# A minibinder on a basic helix of CbiX

The surface that the binder covers is a short, positively charged helix and the loops beside it on CbiX, a cobalamin (vitamin B12) biosynthesis protein from Negativicutes. Arginine and lysine side chains project from the helix between smaller and nonpolar residues, while a neighboring stretch contributes an aromatic ring and acidic groups. The binder is a helical protein of 64 residues. All structures here are models, and whether binding rises or falls with each edit is a computed prediction that no measurement has confirmed.

The target sequence, which may be one domain of the protein, is: MMNIGIVVLGHGSRASVGEANQVVFQVTDMVKARAGHDLVETAIMNRKSGLQDLPGAVRKLIARGARRVIIVPMFFANGMHIQSDIPEEINALKQEFPDVAITMTPHIGADPRIADILMERVQEVL

The starting binder is: SIEAIIARNFGEDIQILRELRTSGDELRRRYAYRAVLLLVQEEGKKHGYSKEEAKRAVDAAVAQ

Here is the predicted structure of the unmutated complex.
């Protein structure tokens, strides 16, 4: 059976311990529970966080047997960093591990489930 | 020390490499070794260790 690794990719913040970073790890745990296996890692784009970055997450999955890695961006819109920095990192990883399939999904964007959450928050204060 | 860094942060990864030494799956062994080596080298760099120091420590840990 092909081993599939998942990277949950978040923006994060400079503080290594902060709510923005914690949310990415919390959602990663929710993804891991749904995937039913432990080949799921967090990557934080903000390099000043000191937390695992995208190359680190992908390398860890490969070390643990992943032969396909799917990178899932946890944000609403692609910024300029996504258009340049991430493609370069993915290309370098493909050169390091040519027999591992590495792909990135679309980002979250505008999903109806996000609107449902927002309306729940509105109702809580009415 | 680099040995302490490996024990603290990469113990599970080193154990994977030890188990793979007897595997017939050459590609799996090479990719796991390359991945772990790169991870240890990046962490060691943060603490002033060279790539060569990290490699020697990884190799020594795998040999145990």
């Amino acid at each position: 059976m092909m081993n599939i690794g998942i990277v949950v990719l978040g923006h994060g913040s400079r503080a290594s311990v902060g709510e923005a970073n914690q949310v990415v790890f919390q959602v990663t745990d929710m993804v891991k529970a749904r995937a039913g296996h432990d080949l799921v890692e967090t990557a934080i784009m903000n390099r000043k966080s000191g937390l695992q970055d995208l190359p680190g997450a992908v390398r860890k999955l490969i070390a643990r047997g992943a032969r396909r890695v799917i990178i899932v961006p946890m944000f609403f819109a692609n910024g300029m960093h996504i258009q340049s920095d991430i493609p370069e990192e993915i290309n370098a990883l493909k050169q390091e591990f040519p027999d591992v399939a590495i792909t990135m999904t679309p980002h979250i964007g505008a999903d109806p489930r996000i609107a449902d959450i927002l309306m729940e928050r509105v109702q809580e204060v009415l | 020390s680099i040995e302490a860094i490996i024990a603290r942060n990469f113990g599970e990864d080193i154990q994977i490499l030890r188990e793979l030494r007897t595997s017939g799956d050459e590609l799996r062994r090479r990719y796991a070794y390359r991945a772990v080596l790169l991870l240890v080298q990046e962490e060691g760099k943060k603490h002033g260790y060279s790539k060569e120091e990290a490699k020697r420590a990884v190799d020594a840990a795998v040999a145990q």

In the starting model, the binder's second helix lies across the site. Its A35, L38 and L39 meet the target helix between G56 and A63, and its R28 hydrogen-bonds to the backbone of target A63. Binder L27, Y31 and R34 engage the target stretch from E96 to V100. From the binder's first helix, E12 and D13 form salt bridges with target R64 and I16 rests against it, while D25, in the loop between these helices, pairs with target R67.

Each trial makes one edit to the incumbent, the best design so far, and is judged against it. The starting binder is the first incumbent.

## The second helix and the loop before it

Trial 1 is L38H, in the binder's second helix, where the leucine lies against target R59. Computed binding goes down sharply, and the edit is discarded. The variant cannot be placed on the target with confidence, so its contacts are unknown. An arginine has a hydrocarbon stem beneath its charged tip, and a flat, polar imidazole probably covers that stem less well than leucine does.

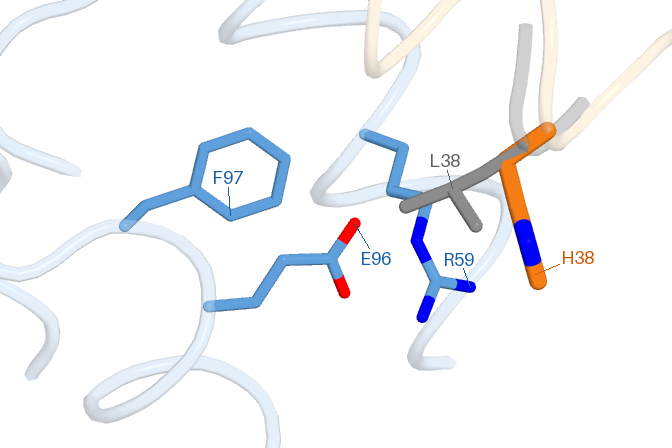
Binder edit L38H beside target R59, E96 and F97, with the old side chain in gray, the new one in orange and target residues in blue. Here and below, any dashes link polar atoms that lie close in one sampled model; the text counts only contacts that most of the models share.

Trial 2, D25G, removes the loop side chain that forms a salt bridge with target R67. The change is computed to be strongly unfavorable, and no reliable bound arrangement emerges. Glycine offers no charge to the arginine and makes the backbone more flexible, and either effect could contribute.

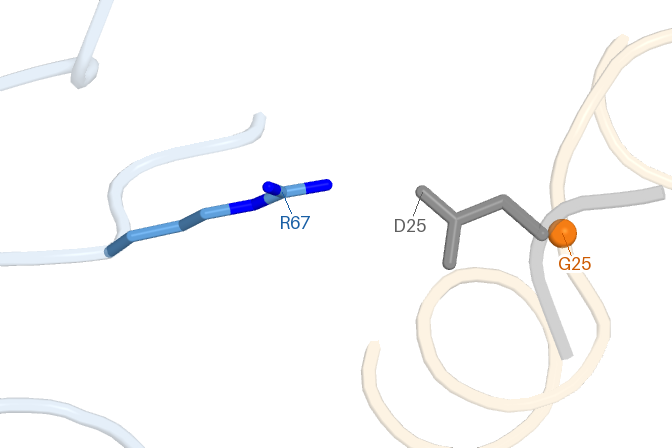
Binder edit D25G and target R67, with the variant laid onto the earlier design's pose.

In trial 3, L39E puts a carboxylate in place of the second-helix leucine that touches target G56, R59 and K60. Computed binding falls a long way, leaving the position of the binder uncertain. An acid might seem a natural partner for arginine and lysine, but the leucine appears to use their nonpolar stems and the surface exposed by the glycine. A charge there would have to shed water at considerable cost.

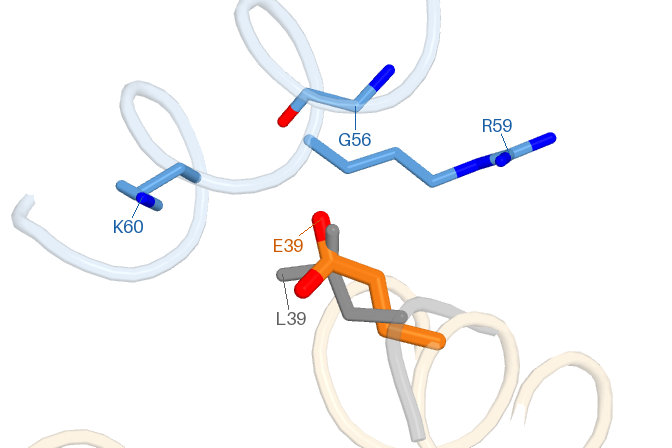
Binder edit L39E with target G56, R59 and K60.

Trial 4 makes A35V, one turn back along the same helix, where the alanine nestles among target R59, I62, A63 and F97. This edit is computed to be highly unfavorable, and the model does not settle on a dependable complex. Valine adds little volume, but it branches close to the backbone and is a poorer helix former. The likely explanation is that the helices approach too closely here to admit it.

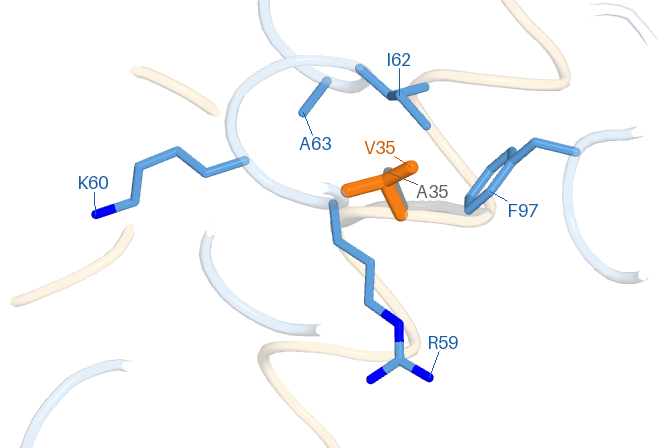
Binder edit A35V among target R59, K60, I62, A63 and F97, with the variant laid onto the earlier design's pose.

Trial 5, D25E, lengthens by one methylene the acid that pairs with target R67. Computed binding drops steeply, with no trustworthy placement of the variant. Since the charge is retained, charge alone cannot account for the preference for aspartate. Its reach may suit the arginine, or its short side chain may brace the local backbone, as aspartates just before a helix often do.

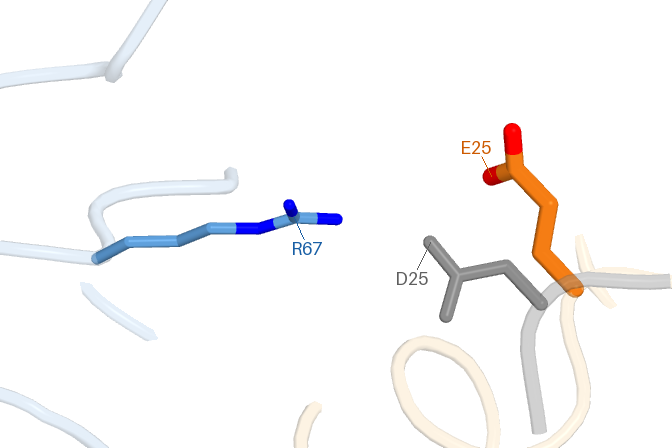
Binder edit D25E and target R67, with the variant laid onto the earlier design's pose.

Trial 6 is V36L, at a second-helix position that only grazes target A63. The result is a large fall in computed binding, and the bound arrangement is unresolved. So slight an original contact does not explain the loss. Leucine might crowd the target or disturb the binder's own packing.

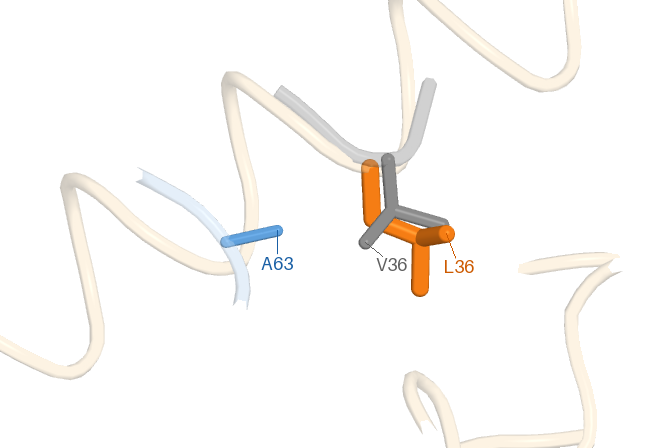
Binder edit V36L near target A63.

Trial 7, L39N, substitutes an uncharged amide of similar size for the leucine against target G56, R59 and K60. Computed binding goes down, though less than with glutamate, and the starting binder remains the incumbent. This variant also lacks a reliable placement. The comparison suggests that polarity is costly on this patch and that a full charge adds to the cost.

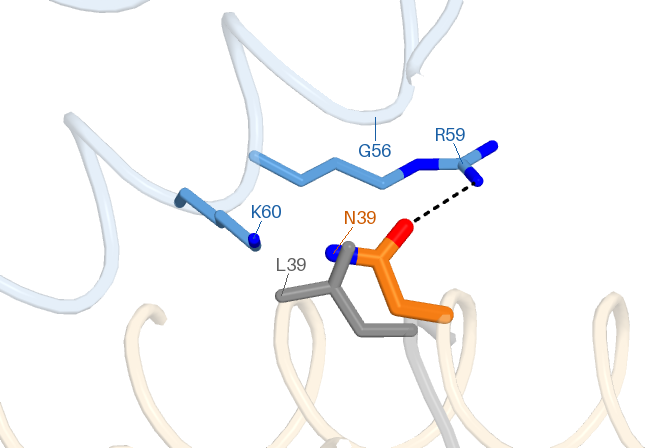
Binder edit L39N with target G56, R59 and K60.

## Around target R59 and R64

Trial 8, E42D, shortens an acid farther along the binder's second helix, where the glutamate makes only marginal contact with target R59. Computed binding goes up, and the variant becomes the incumbent. D42 forms a salt bridge with R59, and contacts also appear elsewhere: binder R28 now lies against target G65, and binder Y31 against target I62. The shorter side chain seems to hold its carboxylate in a better place for the arginine, perhaps letting the whole helix settle a little differently.

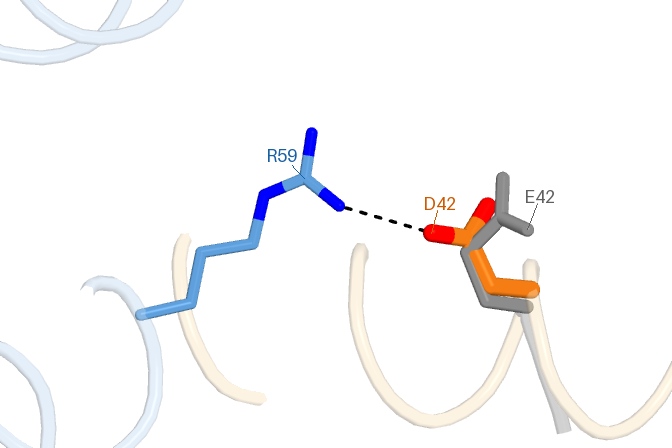
Binder edit E42D beside target R59.

Trial 9 is D13L, in the binder's first helix. Although this aspartate pairs with target R64 in the starting model, in the incumbent it merely brushes A63 and R64. The edit is computed to be strongly favorable, and the new incumbent carries both D13L and E42D. L13 rests against R64, joining binder I16, while binder E12 supplies the salt bridge. Because the arginine's charge already has a partner, covering its stem is probably worth more than offering it another, poorly engaged acid.

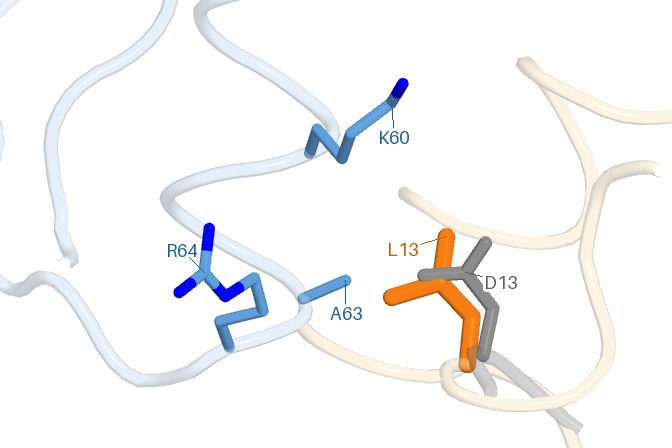
Binder edit D13L with target K60, A63 and R64.

## The third helix

Trial 10, K51P, alters a lysine in the binder's third helix that has no consistent contact with the target. Computed binding stays about level, so the incumbent is kept and the edit is not carried forward. The proline makes no lasting contact either. Proline often disrupts helices, and its tolerance here may reflect a position near the start of the helix, where a backbone NH is less needed.

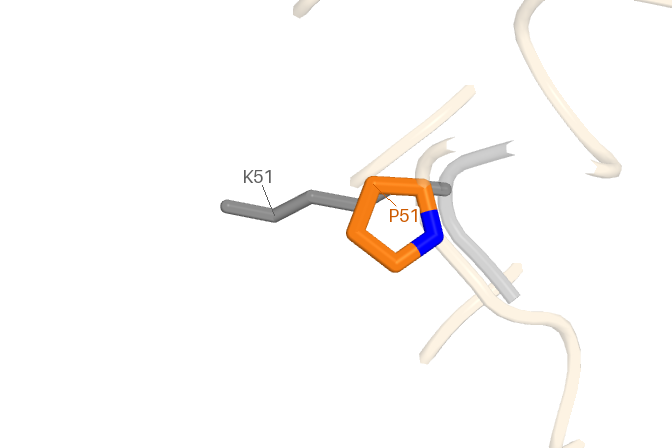
Binder edit K51P, with no target residue close enough to be drawn.

## The target helix and its flanking loops

Trial 11, A35Y, places an aromatic side chain where the binder's alanine meets target R59, I62, A63 and F97. Computed binding goes far down, and no convincing complex is obtained. Tyrosine could in principle stack with phenylalanine or arginine, but a space that apparently excludes valine is unlikely to hold a phenol ring.

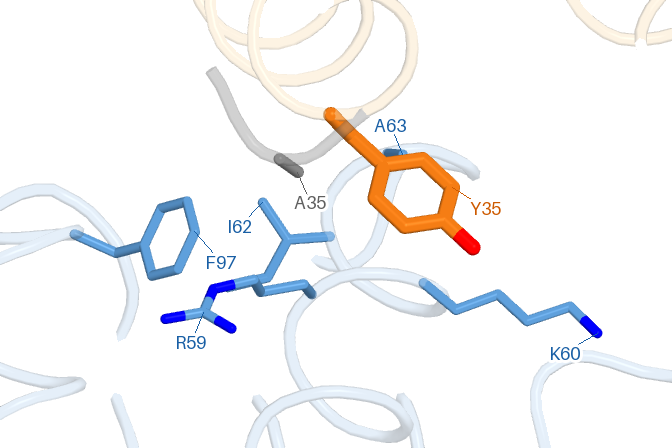
Binder edit A35Y among target R59, K60, I62, A63 and F97.

Trial 12 is R28A, near the start of the binder's second helix. The arginine hydrogen-bonds to the backbone of target A63 and lies against G65. Its removal is computed to be unfavorable. A28 keeps only a faint contact with target R67; elsewhere, binder A32 comes to rest on target A63 and binder A35 loses touch with target I62. The arginine probably anchors the binder at the end of the target helix, where backbone carbonyls are free to accept hydrogen bonds, and the new alanine contact evidently does not compensate.

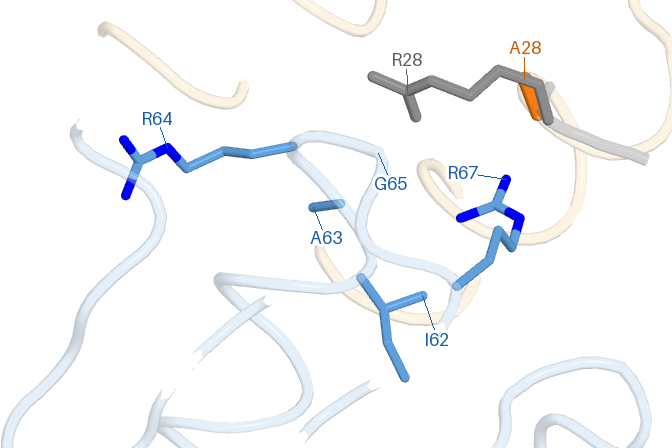
Binder edit R28A with target I62, A63, R64, G65 and R67.

In trial 13, D25P puts a rigid residue in place of the loop aspartate paired with target R67. Computed binding declines. P25 has no persistent contact with the target, so the loss of the salt bridge is a plausible cause. The decline is milder than with glycine or glutamate, which might mean that proline preserves some of the loop's shape, although those edits were judged against a different incumbent.

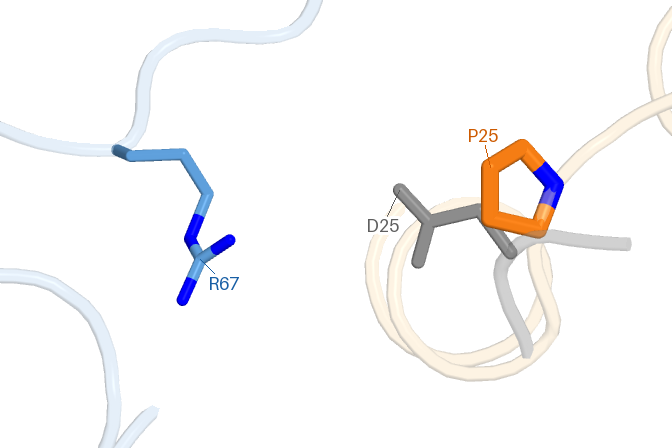
Binder edit D25P near target R67.

Trial 14, A35W, introduces the largest side chain at the binder alanine surrounded by target R59, I62, A63 and F97. It is computed to be very unfavorable, and where the binder would sit is unclear. Valine, tyrosine and tryptophan differ in shape and polarity but all exceed alanine in size, which points to lack of room as the common cause.

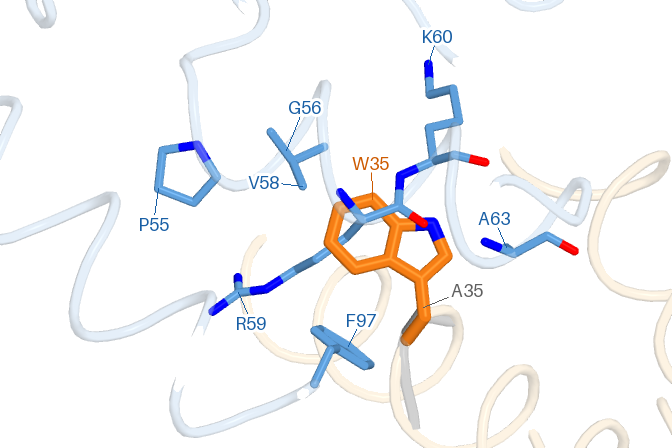
Binder edit A35W with target P55, G56, V58, R59, K60, A63 and F97, the variant being laid onto the earlier design's pose.

Trial 15, L39A, trims the binder leucine that covers target G56, R59 and K60 to a methyl group. Computed binding goes down by a wide margin. A39 just reaches R59, and the contacts with G56 and K60 are gone. Alanine is nonpolar and well suited to helices, so the loss suggests that this position must fill space as well as avoid polarity.

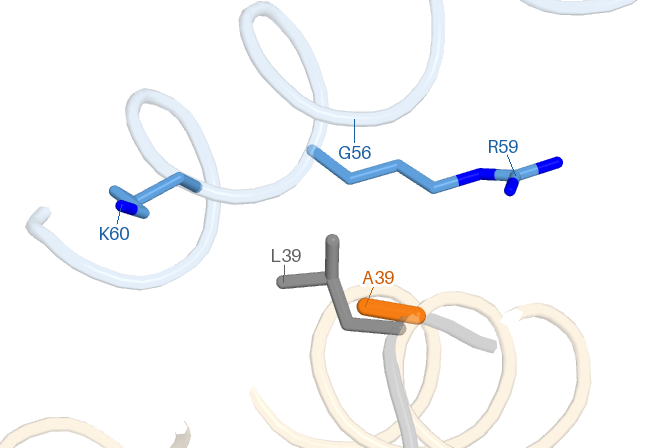
Binder edit L39A with target G56, R59 and K60.

Trial 16, D25R, reverses the charge of the binder residue that pairs with target R67. A large decrease in computed binding follows. R25 finds no stable partner on the target. The salt bridge is lost, and repulsion from R67 may add to the penalty. Taken together, the substitutions here suggest that both the negative charge and the particular geometry of aspartate matter.

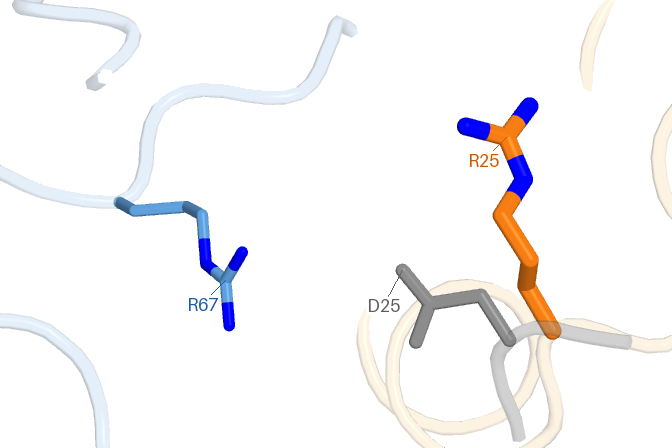
Binder edit D25R near target R67.

Trial 17, L39W, enlarges the nonpolar binder side chain against target G56, R59 and K60. The change is computed to be strongly unfavorable, and the variant has no well-defined position on the target. The indole is probably too bulky for this shallow patch. With smaller, polar and charged replacements also faring worse, leucine appears to match it in both size and chemistry.

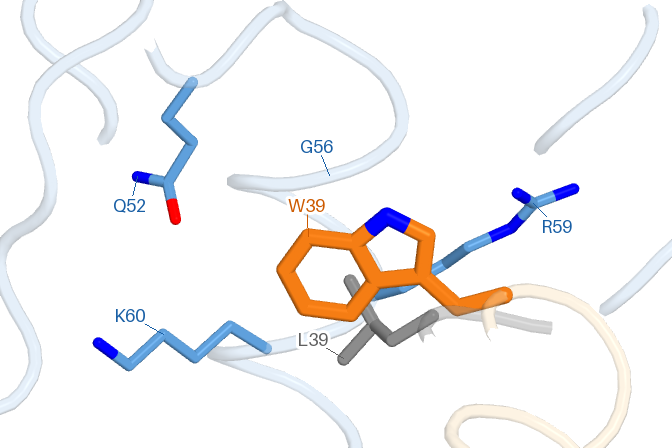
Binder edit L39W with target Q52, G56, R59 and K60.

Trial 18, D42R, replaces the binder aspartate that forms a salt bridge with target R59. Computed binding goes down, and the incumbent stands. R42 makes a salt bridge of its own with target D53, but also brings its positive charge close to R59. The new pair apparently cannot make up for turning an attraction into a repulsion.

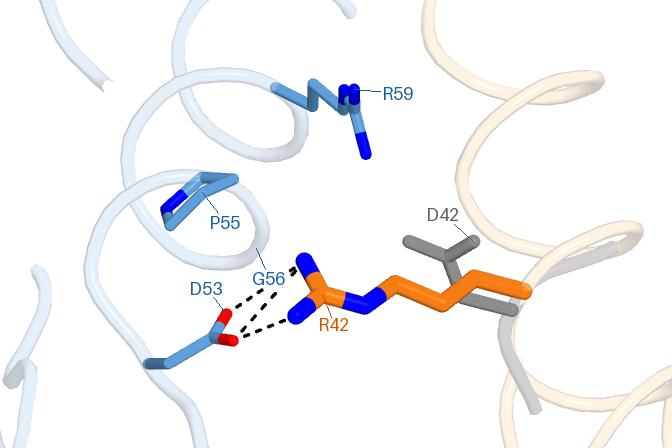
Binder edit D42R with target D53, P55, G56 and R59.

## The interface as a whole

The best design carries E42D and D13L. Its computed binding is far above that of the starting binder, and its interface is predicted with confidence.

Its sequence is: SIEAIIARNFGELIQILRELRTSGDELRRRYAYRAVLLLVQDEGKKHGYSKEEAKRAVDAAVAQ

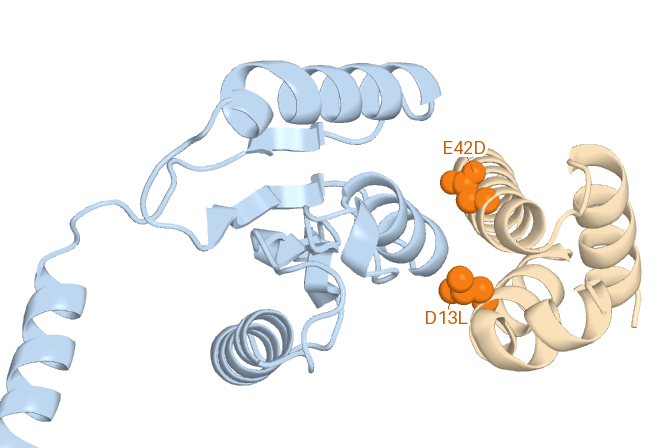
The whole final complex, with the target in pale blue, the binder in pale orange and the side chains that differ from the start as orange spheres.

The predictions favor a binder that gives this target's exposed arginines both nonpolar cover and a well-placed acid. Target R59 takes binder L38 and L39 along its side and D42 as its charged partner, with aspartate preferred to glutamate or arginine. Target R64 is served in the same way by binder L13, I16 and E12. Opposite target R67, aspartate at binder position 25 is favored over every alternative tried, glutamate included.

At the center, the models favor alanine at binder position 35 and a medium-sized aliphatic side chain, leucine, at 39. They also favor keeping valine at 36, and arginine at 28 to reach the target backbone at A63. Binder Y31 touches target I62, F97, D99 and V100 and hydrogen-bonds to D99, flanked by binder L27 against D99 and binder R34, which meets F97 and the backbone of E96. These residues were never edited, so their importance rests on modeled contacts alone, as does that of E12 and I16.

The changes to avoid, according to the predictions, are added bulk at binder position 35, polar residues at 38 or 39, a much smaller or larger side chain at 39, and positive charge at 25 or 42. On this basic surface, an acid appears useful where it can meet the tip of an arginine, and a nonpolar side chain where the binder lies along the stem.